Client: The target is the hybrid cluster protein-associated redox disulfide domain protein from Oscillospiraceae.

Target sequence: MDFKVTEDTIIGDIMDADETTAEYFLEMGMHCLFCPSSRGETVAQACEVHGVDPKELIAKLNAHFAG

Starting nanobody, numbered sequentially: EVQLQASGGGLVQAGGSLRLSCAASGRLSDFLFIAWFRQAPGKEREFVTAILIRNGTTSYTDSVKGRFTISRDNAKNTVYLEMNSLKPEDTAVYYCATLGRSGRRRGGGFGERMYWGQGTQVTVSS

Predicted starting complex, target first:
């Protein structure tokens, strides 16, 4: 799978590519992903709301998609 | 096909406790997570808590932290929501949900692809 995540990637698009990525968001405490109105946020926006370092989340997600 | 059944709701006075159950039609180990949502009259369905099945990691919305506890029993294929110190604002229909793997839906939202059980009513009187 050749999906790449950046700070500008939309949260909903990540989960649409692979729903198992929900695990990484939940581990970081980012449960807003379950709210329809929040799924249009970028990685950077969601991380700011929850006080999460986007670099850590992005690294986990890209490692997941690289296999 | 995934089927979830929420139960255990009822009428309770403020400060009281209830335990909700979410029984799954398959093994819990086949799911990534089980989540609880609630919907009060005239409001949108909102996230309450979730448990990752693989490692037991939990997440709670801020308004329930310290009062609600999610847990699981893999032998019974059941997830529990223990609700303590209940407040009138906790009044809602409570739903459990998981990610739908076999019944994917068209749409751009994560919540639109989730499997939802029938809800159970929780009413907290003042």
């Amino acid at each position: 799978m050749d999906f790449k995540v950046t700070e500008d990637t939309i949260i909903g698009d990540i989960m649409d590519a692979d729903e198992t990525t929900a695990e990484y968001f939940l581990e970081m405490g980012m449960h807003c992903l379950f709210c329809p109105s929040s799924r249009g946020e970028t990685v950077a926006q969601a991380c700011e709301v929850h006080g999460v370092d986007p670099k850590e989340l992005i690294a986990k997600l890209n490692a997941h998609f690289a296999g | 096909e995934v089927q979830l059944q929420a139960s255990g709701g009822g009428l309770v006075q403020a400060g009281g406790s209830l335990r909700l159950s979410c029984a799954a039609s398959g093994r819990l180990s086949d799911f990534l997570f089980i989540a609880w949502f609630r919907q009060a009259p005239g409001k949108e369905r909102e996230f309450v808590t979730a448990i990752l099945i693989r490692n037991g990691t939990t997440s709670y919305t801020d308004s329930v932290k310290g009062r609600f506890t999610i847990s699981r029993d893999n032998a019974k294929n059941t997830v529990y929501l223990e609700m303590n110190s209940l407040k009138p604002e906790d009044t809602a229909v409570y739903y459990c949900a998981t990610l739908g793997r076999s019944g994917r839906r068209r749409g751009g939202g994560f919540g639109e692809r989730m499997y939802w059980g029938q809800g159970t009513q929780v009413t907290v009187s003042s």

Consultant: Every structure and outcome here comes from computer prediction, with nothing measured in a lab.

Client: What happens when the nanobody takes Ser59 to Tyr in CDR2 and Arg113 to Leu in CDR3?

Consultant: That candidate ranks worse than the start, with no reliable pose. Ser59 only grazes the target, but Arg113 bonds to the target's Met15 backbone and pairs with Asp16. Leucine's side chain can do neither, which may contribute.

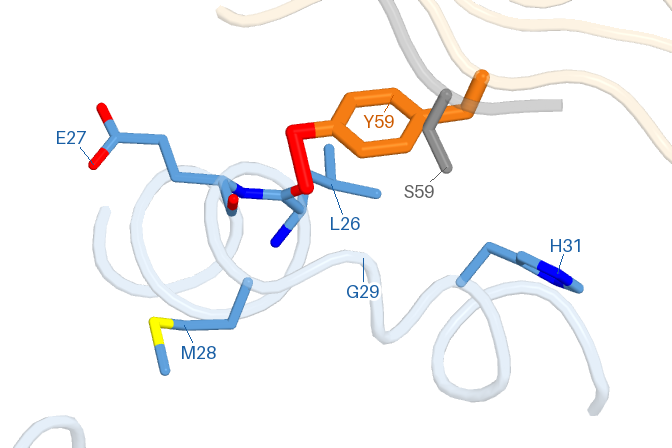
Ser59 to Tyr near target Leu26, Gly29 and His31, with the old side chain gray, the new orange and the target blue. Each close-up shows one of several predicted models, with close polar atoms joined by dashes; the text counts only contacts that most of the models share.

Client: And Leu99 to Arg, Phe110 to Ile and Met114 to Phe, all in CDR3?

Consultant: They rank worse too, and the binding mode is uncertain. Phe110 normally lies against the target's Met15, Ala22, Leu33 and Phe34, a hydrophobic patch that the smaller isoleucine may cover poorly.

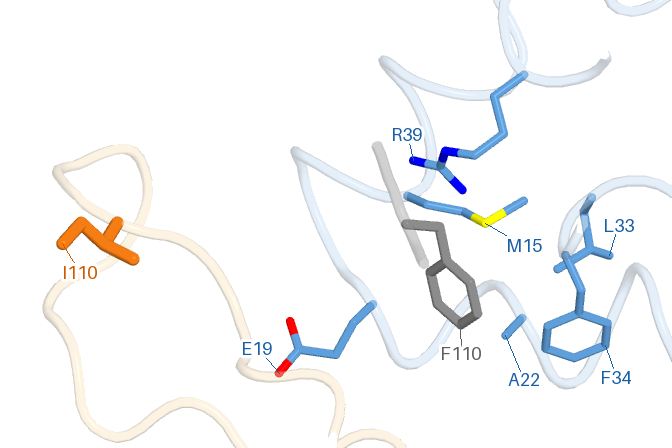
Phe110 to Ile, laid onto the earlier pose, beside target Met15, Ala22, Leu33 and Phe34.

Client: What about Leu52 to Val in CDR2, with Gly111 to Met and Met114 to Leu?

Consultant: These are expected to enhance affinity, making this the current lead. Val52 keeps leucine's contacts with target Glu23, Leu26 and Glu27, while Met111 adds nonpolar packing on target Phe34, which Leu114 brushes. The binder's Arg101 gains a salt bridge to target Glu23, though Arg113 loses its own to Asp16. No single replacement can take the credit.

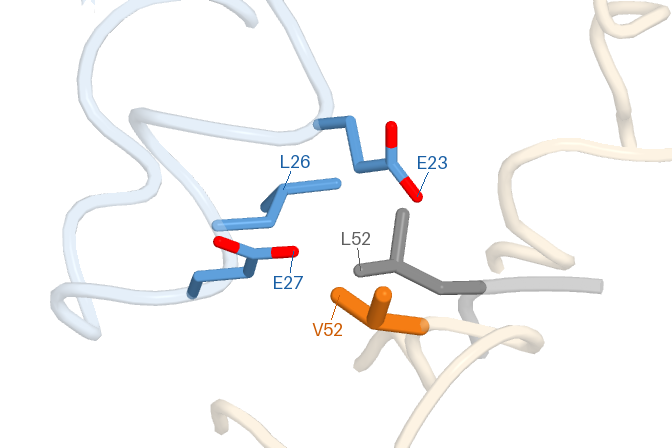
Leu52 to Val beside target Glu23, Leu26 and Glu27.

Client: Suppose we add Gly100 to Pro and Arg113 to His in CDR3.

Consultant: The candidate ranks better and becomes the current lead. His113 hydrogen-bonds to target Glu19 where arginine made a salt bridge, and the binder's Arg104 takes over that pairing. Pro100 has no lasting target contact but might stiffen the loop.

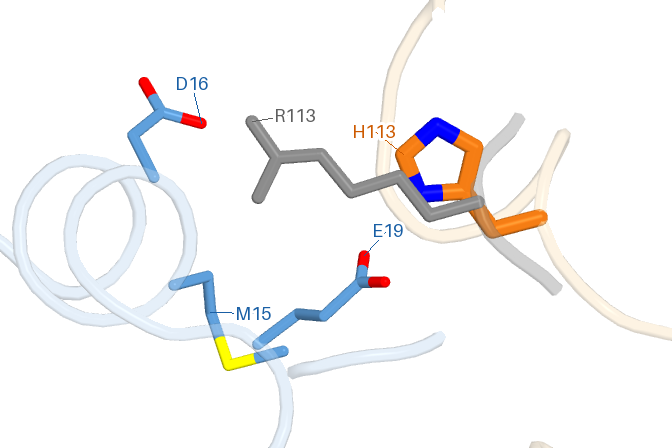
Arg113 to His near target Met15, Asp16 and Glu19.

Client: How do Arg54 to Tyr in CDR2, Leu99 to Ser, Arg101 to Leu and Phe110 to Glu fare?

Consultant: They are predicted to destabilize the complex greatly, leaving no dependable pose. Both arginines that pair with target Glu23 are gone, and glutamate brings a charge to the hydrophobic patch. Either could be costly.

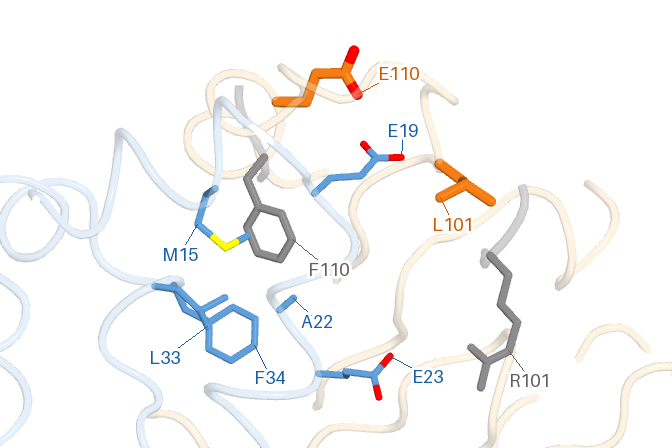
Phe110 to Glu and Arg101 to Leu, with target Met15, Glu23, Leu33 and Phe34.

Client: What of Phe33 to Leu in CDR1 with Phe110 to Ser?

Consultant: The pair ranks far worse, and the pose shifts. The binder's residue 33 keeps target Phe34 but loses Leu26, while Ser110 leaves the hydrophobic patch for target Arg39. The two rings probably help seat the nanobody.

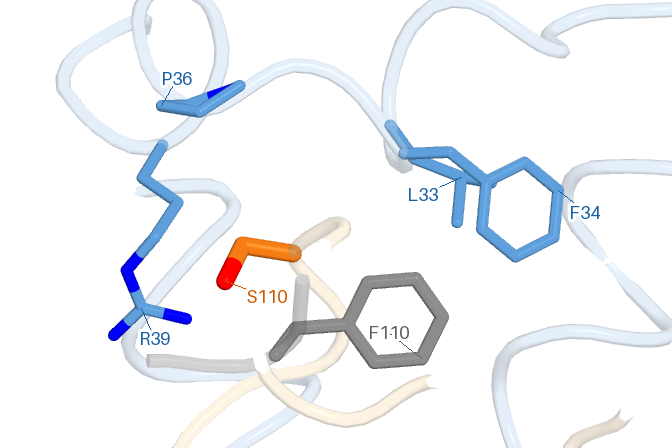
Phe110 to Ser, with the old binder laid onto the new pose, near target Leu33, Phe34, Pro36 and Arg39.

Client: Take Val52 to Ile, Ser59 to Thr, Leu99 to Phe and Leu114 to His.

Consultant: Expected affinity is greatly reduced. In the current lead, these positions touch target Leu26 and Glu27, Gly29, Glu19 and Phe34, respectively. Without a trustworthy new pose, the contacts cannot explain the drop.

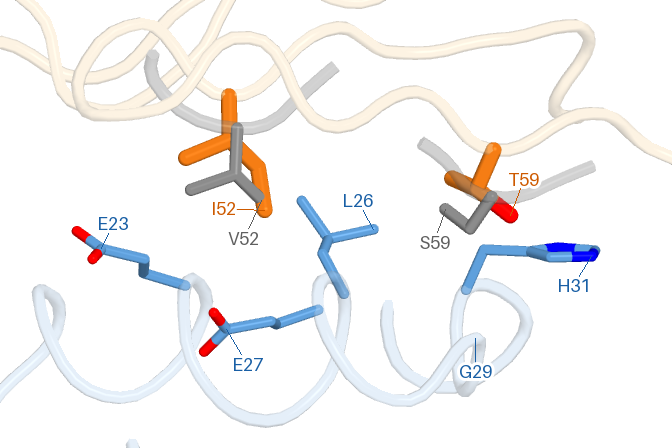
Val52 to Ile and Ser59 to Thr near target Leu26, Glu27 and Gly29.

Client: And Phe33 to Trp with Leu114 to Ala?

Consultant: That ranks far worse. The binder's Trp33 touches target Phe34 but no longer Leu26, and Ala114 loses Phe34. Arg104 also releases target Glu19. A larger ring evidently does not guarantee more packing.

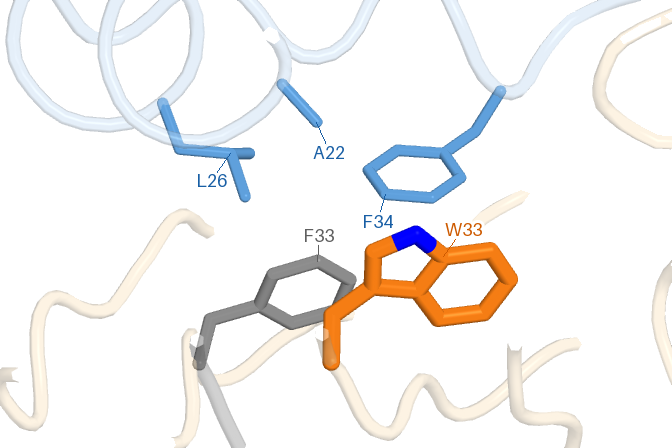
Phe33 to Trp beside target Ala22, Leu26 and Phe34.

Client: What comes of Thr57 to Leu in CDR2, Leu99 to Gly and Arg101 to Lys?

Consultant: The model expects reduced affinity. Leu57 rests on target Glu27 as threonine does, but Gly99 loses Glu19, and Lys101 fails to keep the Glu23 salt bridge. Positive charge alone seems insufficient there; arginine's reach may matter.

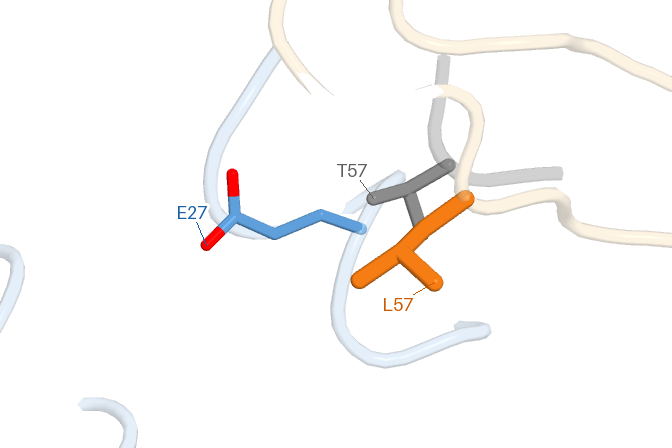
Thr57 to Leu beside target Glu27.

Client: How about Phe33 to Leu, Ala50 to Pro in CDR2 and Phe110 to Met?

Consultant: Substantial destabilization is predicted. Pro50 retains target Leu26, but the binder's Leu33 loses Phe34. Met110 holds target Leu33 and Phe34 and touches Glu19, yet misses Met15 and Ala22. A flexible chain seems a poor substitute for the ring.

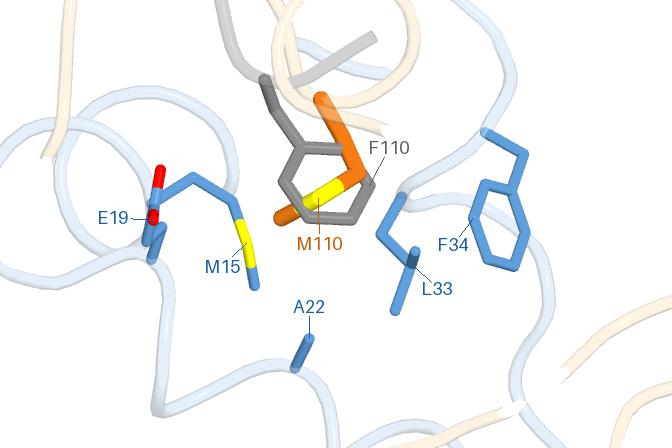
Phe110 to Met among target Met15, Glu19, Ala22, Leu33 and Phe34.

Client: Consider Arg54 to Ser, Asn55 to Ser, Arg101 to Glu and Arg104 to Lys.

Consultant: This candidate ranks worse. Ser55 preserves CDR2's hydrogen bond to target Glu27, but the three arginines' salt bridges to target Glu19, Glu23 and Glu27 disappear. That likely weakens the match to this acidic helical face.

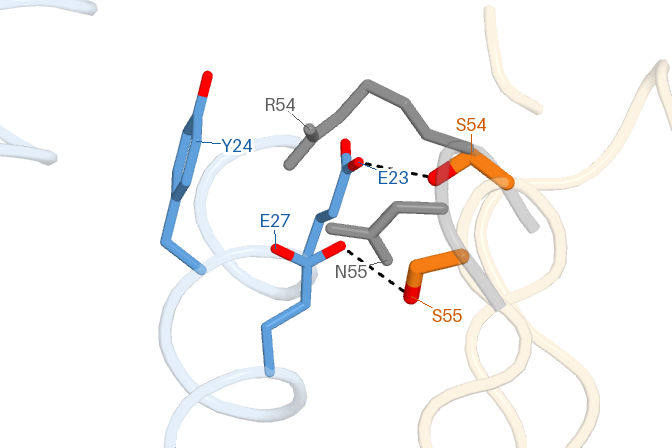
Arg54 to Ser and Asn55 to Ser near target Glu23, Tyr24 and Glu27.

Client: What about Leu32 to Phe in CDR1, Asn55 to His and Thr57 to Val?

Consultant: They are expected to reduce affinity. Phe32 keeps target Thr20 and adds Glu23, His55 still hydrogen-bonds to Glu27, and Val57 still leans on it. Arg104 loses its packing on target Glu19, but the contacts offer no clear explanation.

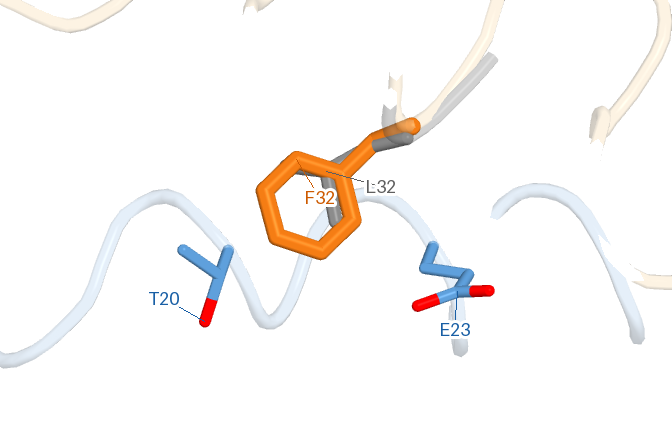
Leu32 to Phe beside target Thr20 and Glu23.

Client: And Leu32 to Ala, with Ser102 to Asp, Gly103 to Ser and Gly109 to Asp in CDR3?

Consultant: Together they are predicted to stabilize the complex, and this becomes the current lead. Ser103 gains a hydrogen bond to target Glu19, and Ser59 gains one to the Leu26 backbone, though Asn55 loses its bond to Glu27. Ala32 retreats to a light touch on target Thr20 and Glu23. Asp109 skims target Pro36 and Asp102 has no stable contact, which may be why this acidic target tolerates them.

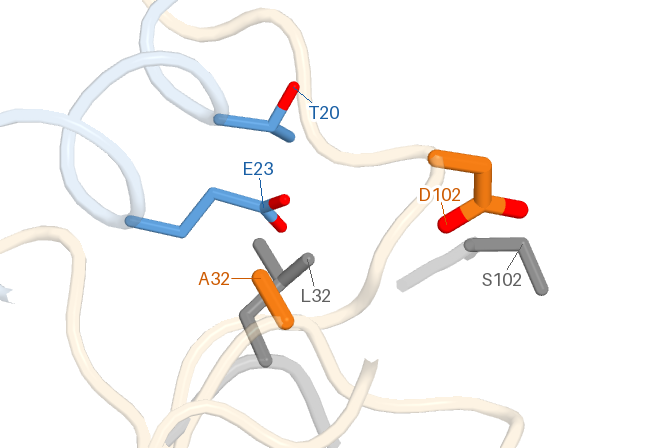
Leu32 to Ala and Ser102 to Asp, with target Thr20 and Glu23.

Client: What follows from Ser59 to Asn, Leu99 to Tyr, Arg104 to Trp and Phe110 to Leu?

Consultant: The result ranks far worse. Asn59 keeps the backbone bond, and Tyr99 adds a hydrogen bond to target Glu19 as Ser103 loses one. However, Trp104 abandons target Asp18, arginine's partner in the current lead, and Leu110 misses Met15 and Ala22. Those losses probably dominate.

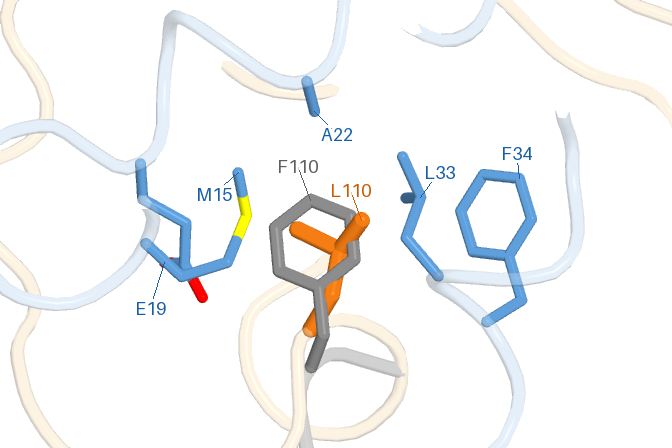
Phe110 to Leu among target Met15, Ala22, Leu33 and Phe34.

Client: Suppose we use Thr57 to Asp, Arg104 to His, Gly107 to Arg and Met111 to Val.

Consultant: A large reduction in affinity is expected. Asp57 puts negative charge beside target Glu27, His104 loses the Asp18 salt bridge, and Arg107 gives up glycine's backbone hydrogen bond to Asp16. Val111 still contacts target Phe34, so the polar changes are likelier causes.

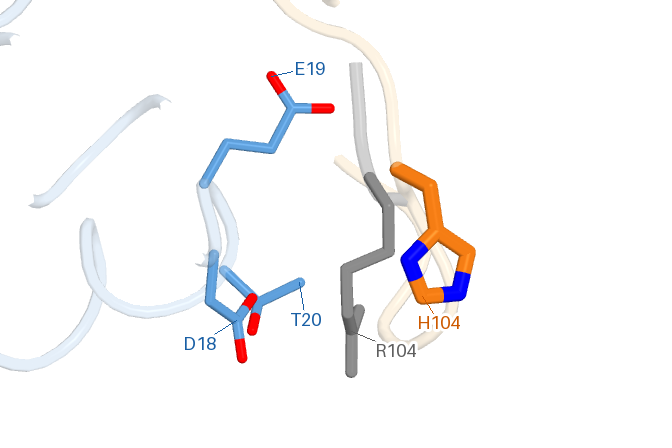
Arg104 to His near target Asp18, Glu19 and Thr20.

Client: How do Ala32 to Leu, Phe110 to Leu and His113 to Gly compare?

Consultant: They rank far below the current lead. Leu32 packs more closely on target Thr20 and Glu23, but Leu110 retains only Leu33 and Phe34, and Gly113 has no side chain to bond with Glu19. The CDR1 gain apparently cannot offset the CDR3 losses.

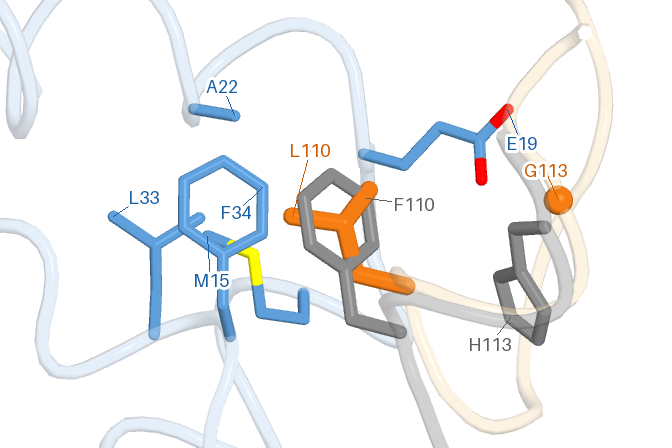
Phe110 to Leu and His113 to Gly, with target Met15, Glu19, Ala22, Leu33 and Phe34.

Client: What about Arg54 to Gln, Ser59 to Ala, Phe110 to Tyr and Leu114 to Tyr?

Consultant: The complex is predicted to be much less stable, with no convincing pose. Neutral glutamine cannot form Arg54's salt bridges to target Glu23 and Glu27, and alanine lacks Ser59's hydroxyl. Tyr110 keeps a ring, but its own effect cannot be separated.

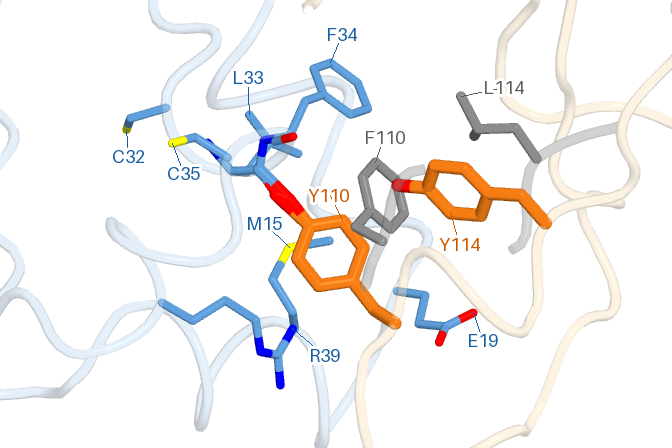
Phe110 to Tyr and Leu114 to Tyr near target Met15, Leu33, Phe34 and Arg39.

Client: And Val52 to Pro, Arg101 to Lys and Gly108 to Lys?

Consultant: These rank far worse. Pro52 trades target Glu23 for Leu26 and might distort CDR2, where Ser59 loses its hydrogen bond. Lys101 again misses the Glu23 salt bridge, and Lys108 in CDR3 merely brushes target Asp16 and Arg39.

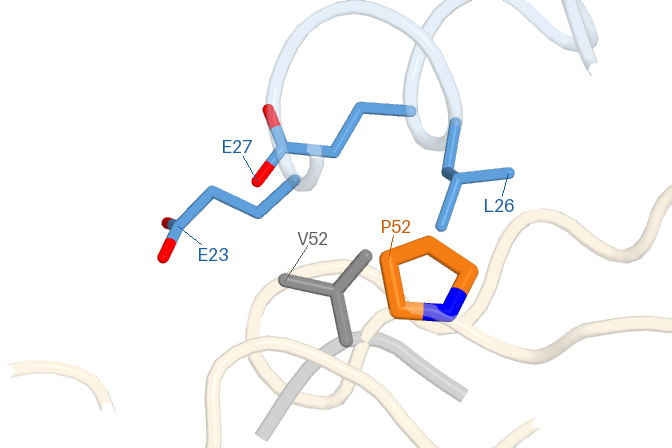
Val52 to Pro beside target Glu23, Leu26 and Glu27.

Client: What happens with Val52 to Asn, Asn55 to Glu, Thr57 to Lys and Arg104 to His?

Consultant: Predicted affinity falls sharply. Asn52 bonds to the target's Glu23 backbone and Lys57 extends to Met28 and Gly29, but Glu55 brings a like charge to Glu27 and His104 loses Asp18. The binder's Phe47, Ala50 and Ser59 also let go of target Leu26. Repulsion and lost contacts plausibly outweigh the gains.

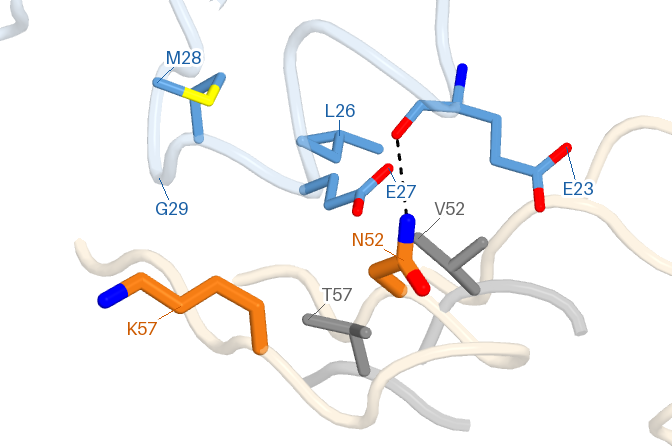
Val52 to Asn and Thr57 to Lys along target Glu23, Leu26, Glu27, Met28 and Gly29.

Client: Which design is best overall?

Consultant: The one carrying Ala32, Val52, Pro100, Asp102, Ser103, Asp109, Met111, His113 and Leu114. It ranks far better than the start, with moderate confidence in its predicted interface.

Its sequence: EVQLQASGGGLVQAGGSLRLSCAASGRLSDFAFIAWFRQAPGKEREFVTAIVIRNGTTSYTDSVKGRFTISRDNAKNTVYLEMNSLKPEDTAVYYCATLPRDSRRRGGDFMEHLYWGQGTQVTVSS

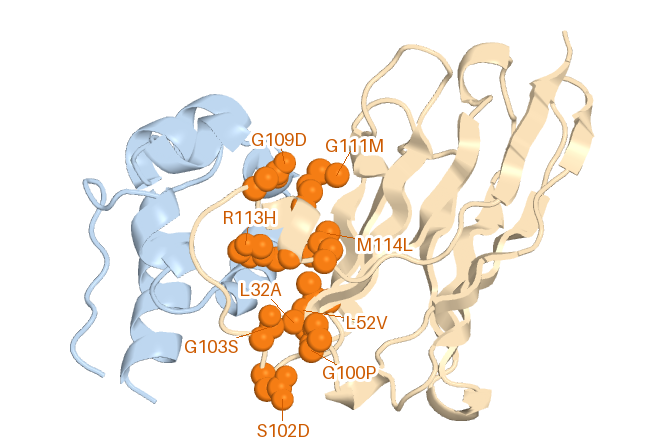
The final complex, with the target pale blue, the binder pale orange and side chains that differ from the start as orange spheres.

Client: What does this target want from a binder?

Consultant: The predictions favor nonpolar packing alongside well-placed positive charge, though replacements come in groups, so individual roles are inferred. The binder's Phe110 covers target Met15, Ala22, Leu33 and Phe34, and every candidate replacing it ranks worse. Phe33, Met111 and framework Phe37 and Phe47 surround target Phe34, while Phe33, Phe47 and Ala50 meet Leu26.

For the target's acidic residues, they favor Arg54 against Glu23 and Glu27, Arg101 against Glu23 and Arg104 against Asp18. Hydrogen bonds come from Ser103 and His113 to target Glu19, Ser59 to the Leu26 backbone and Gly107 to Asp16, with compact Val52 and Leu99 adding packing.

They argue against replacing the phenylalanines at binder positions 33 and 110, swapping those arginines even for lysine, or placing acidic side chains at 55 or 57, next to target Glu27.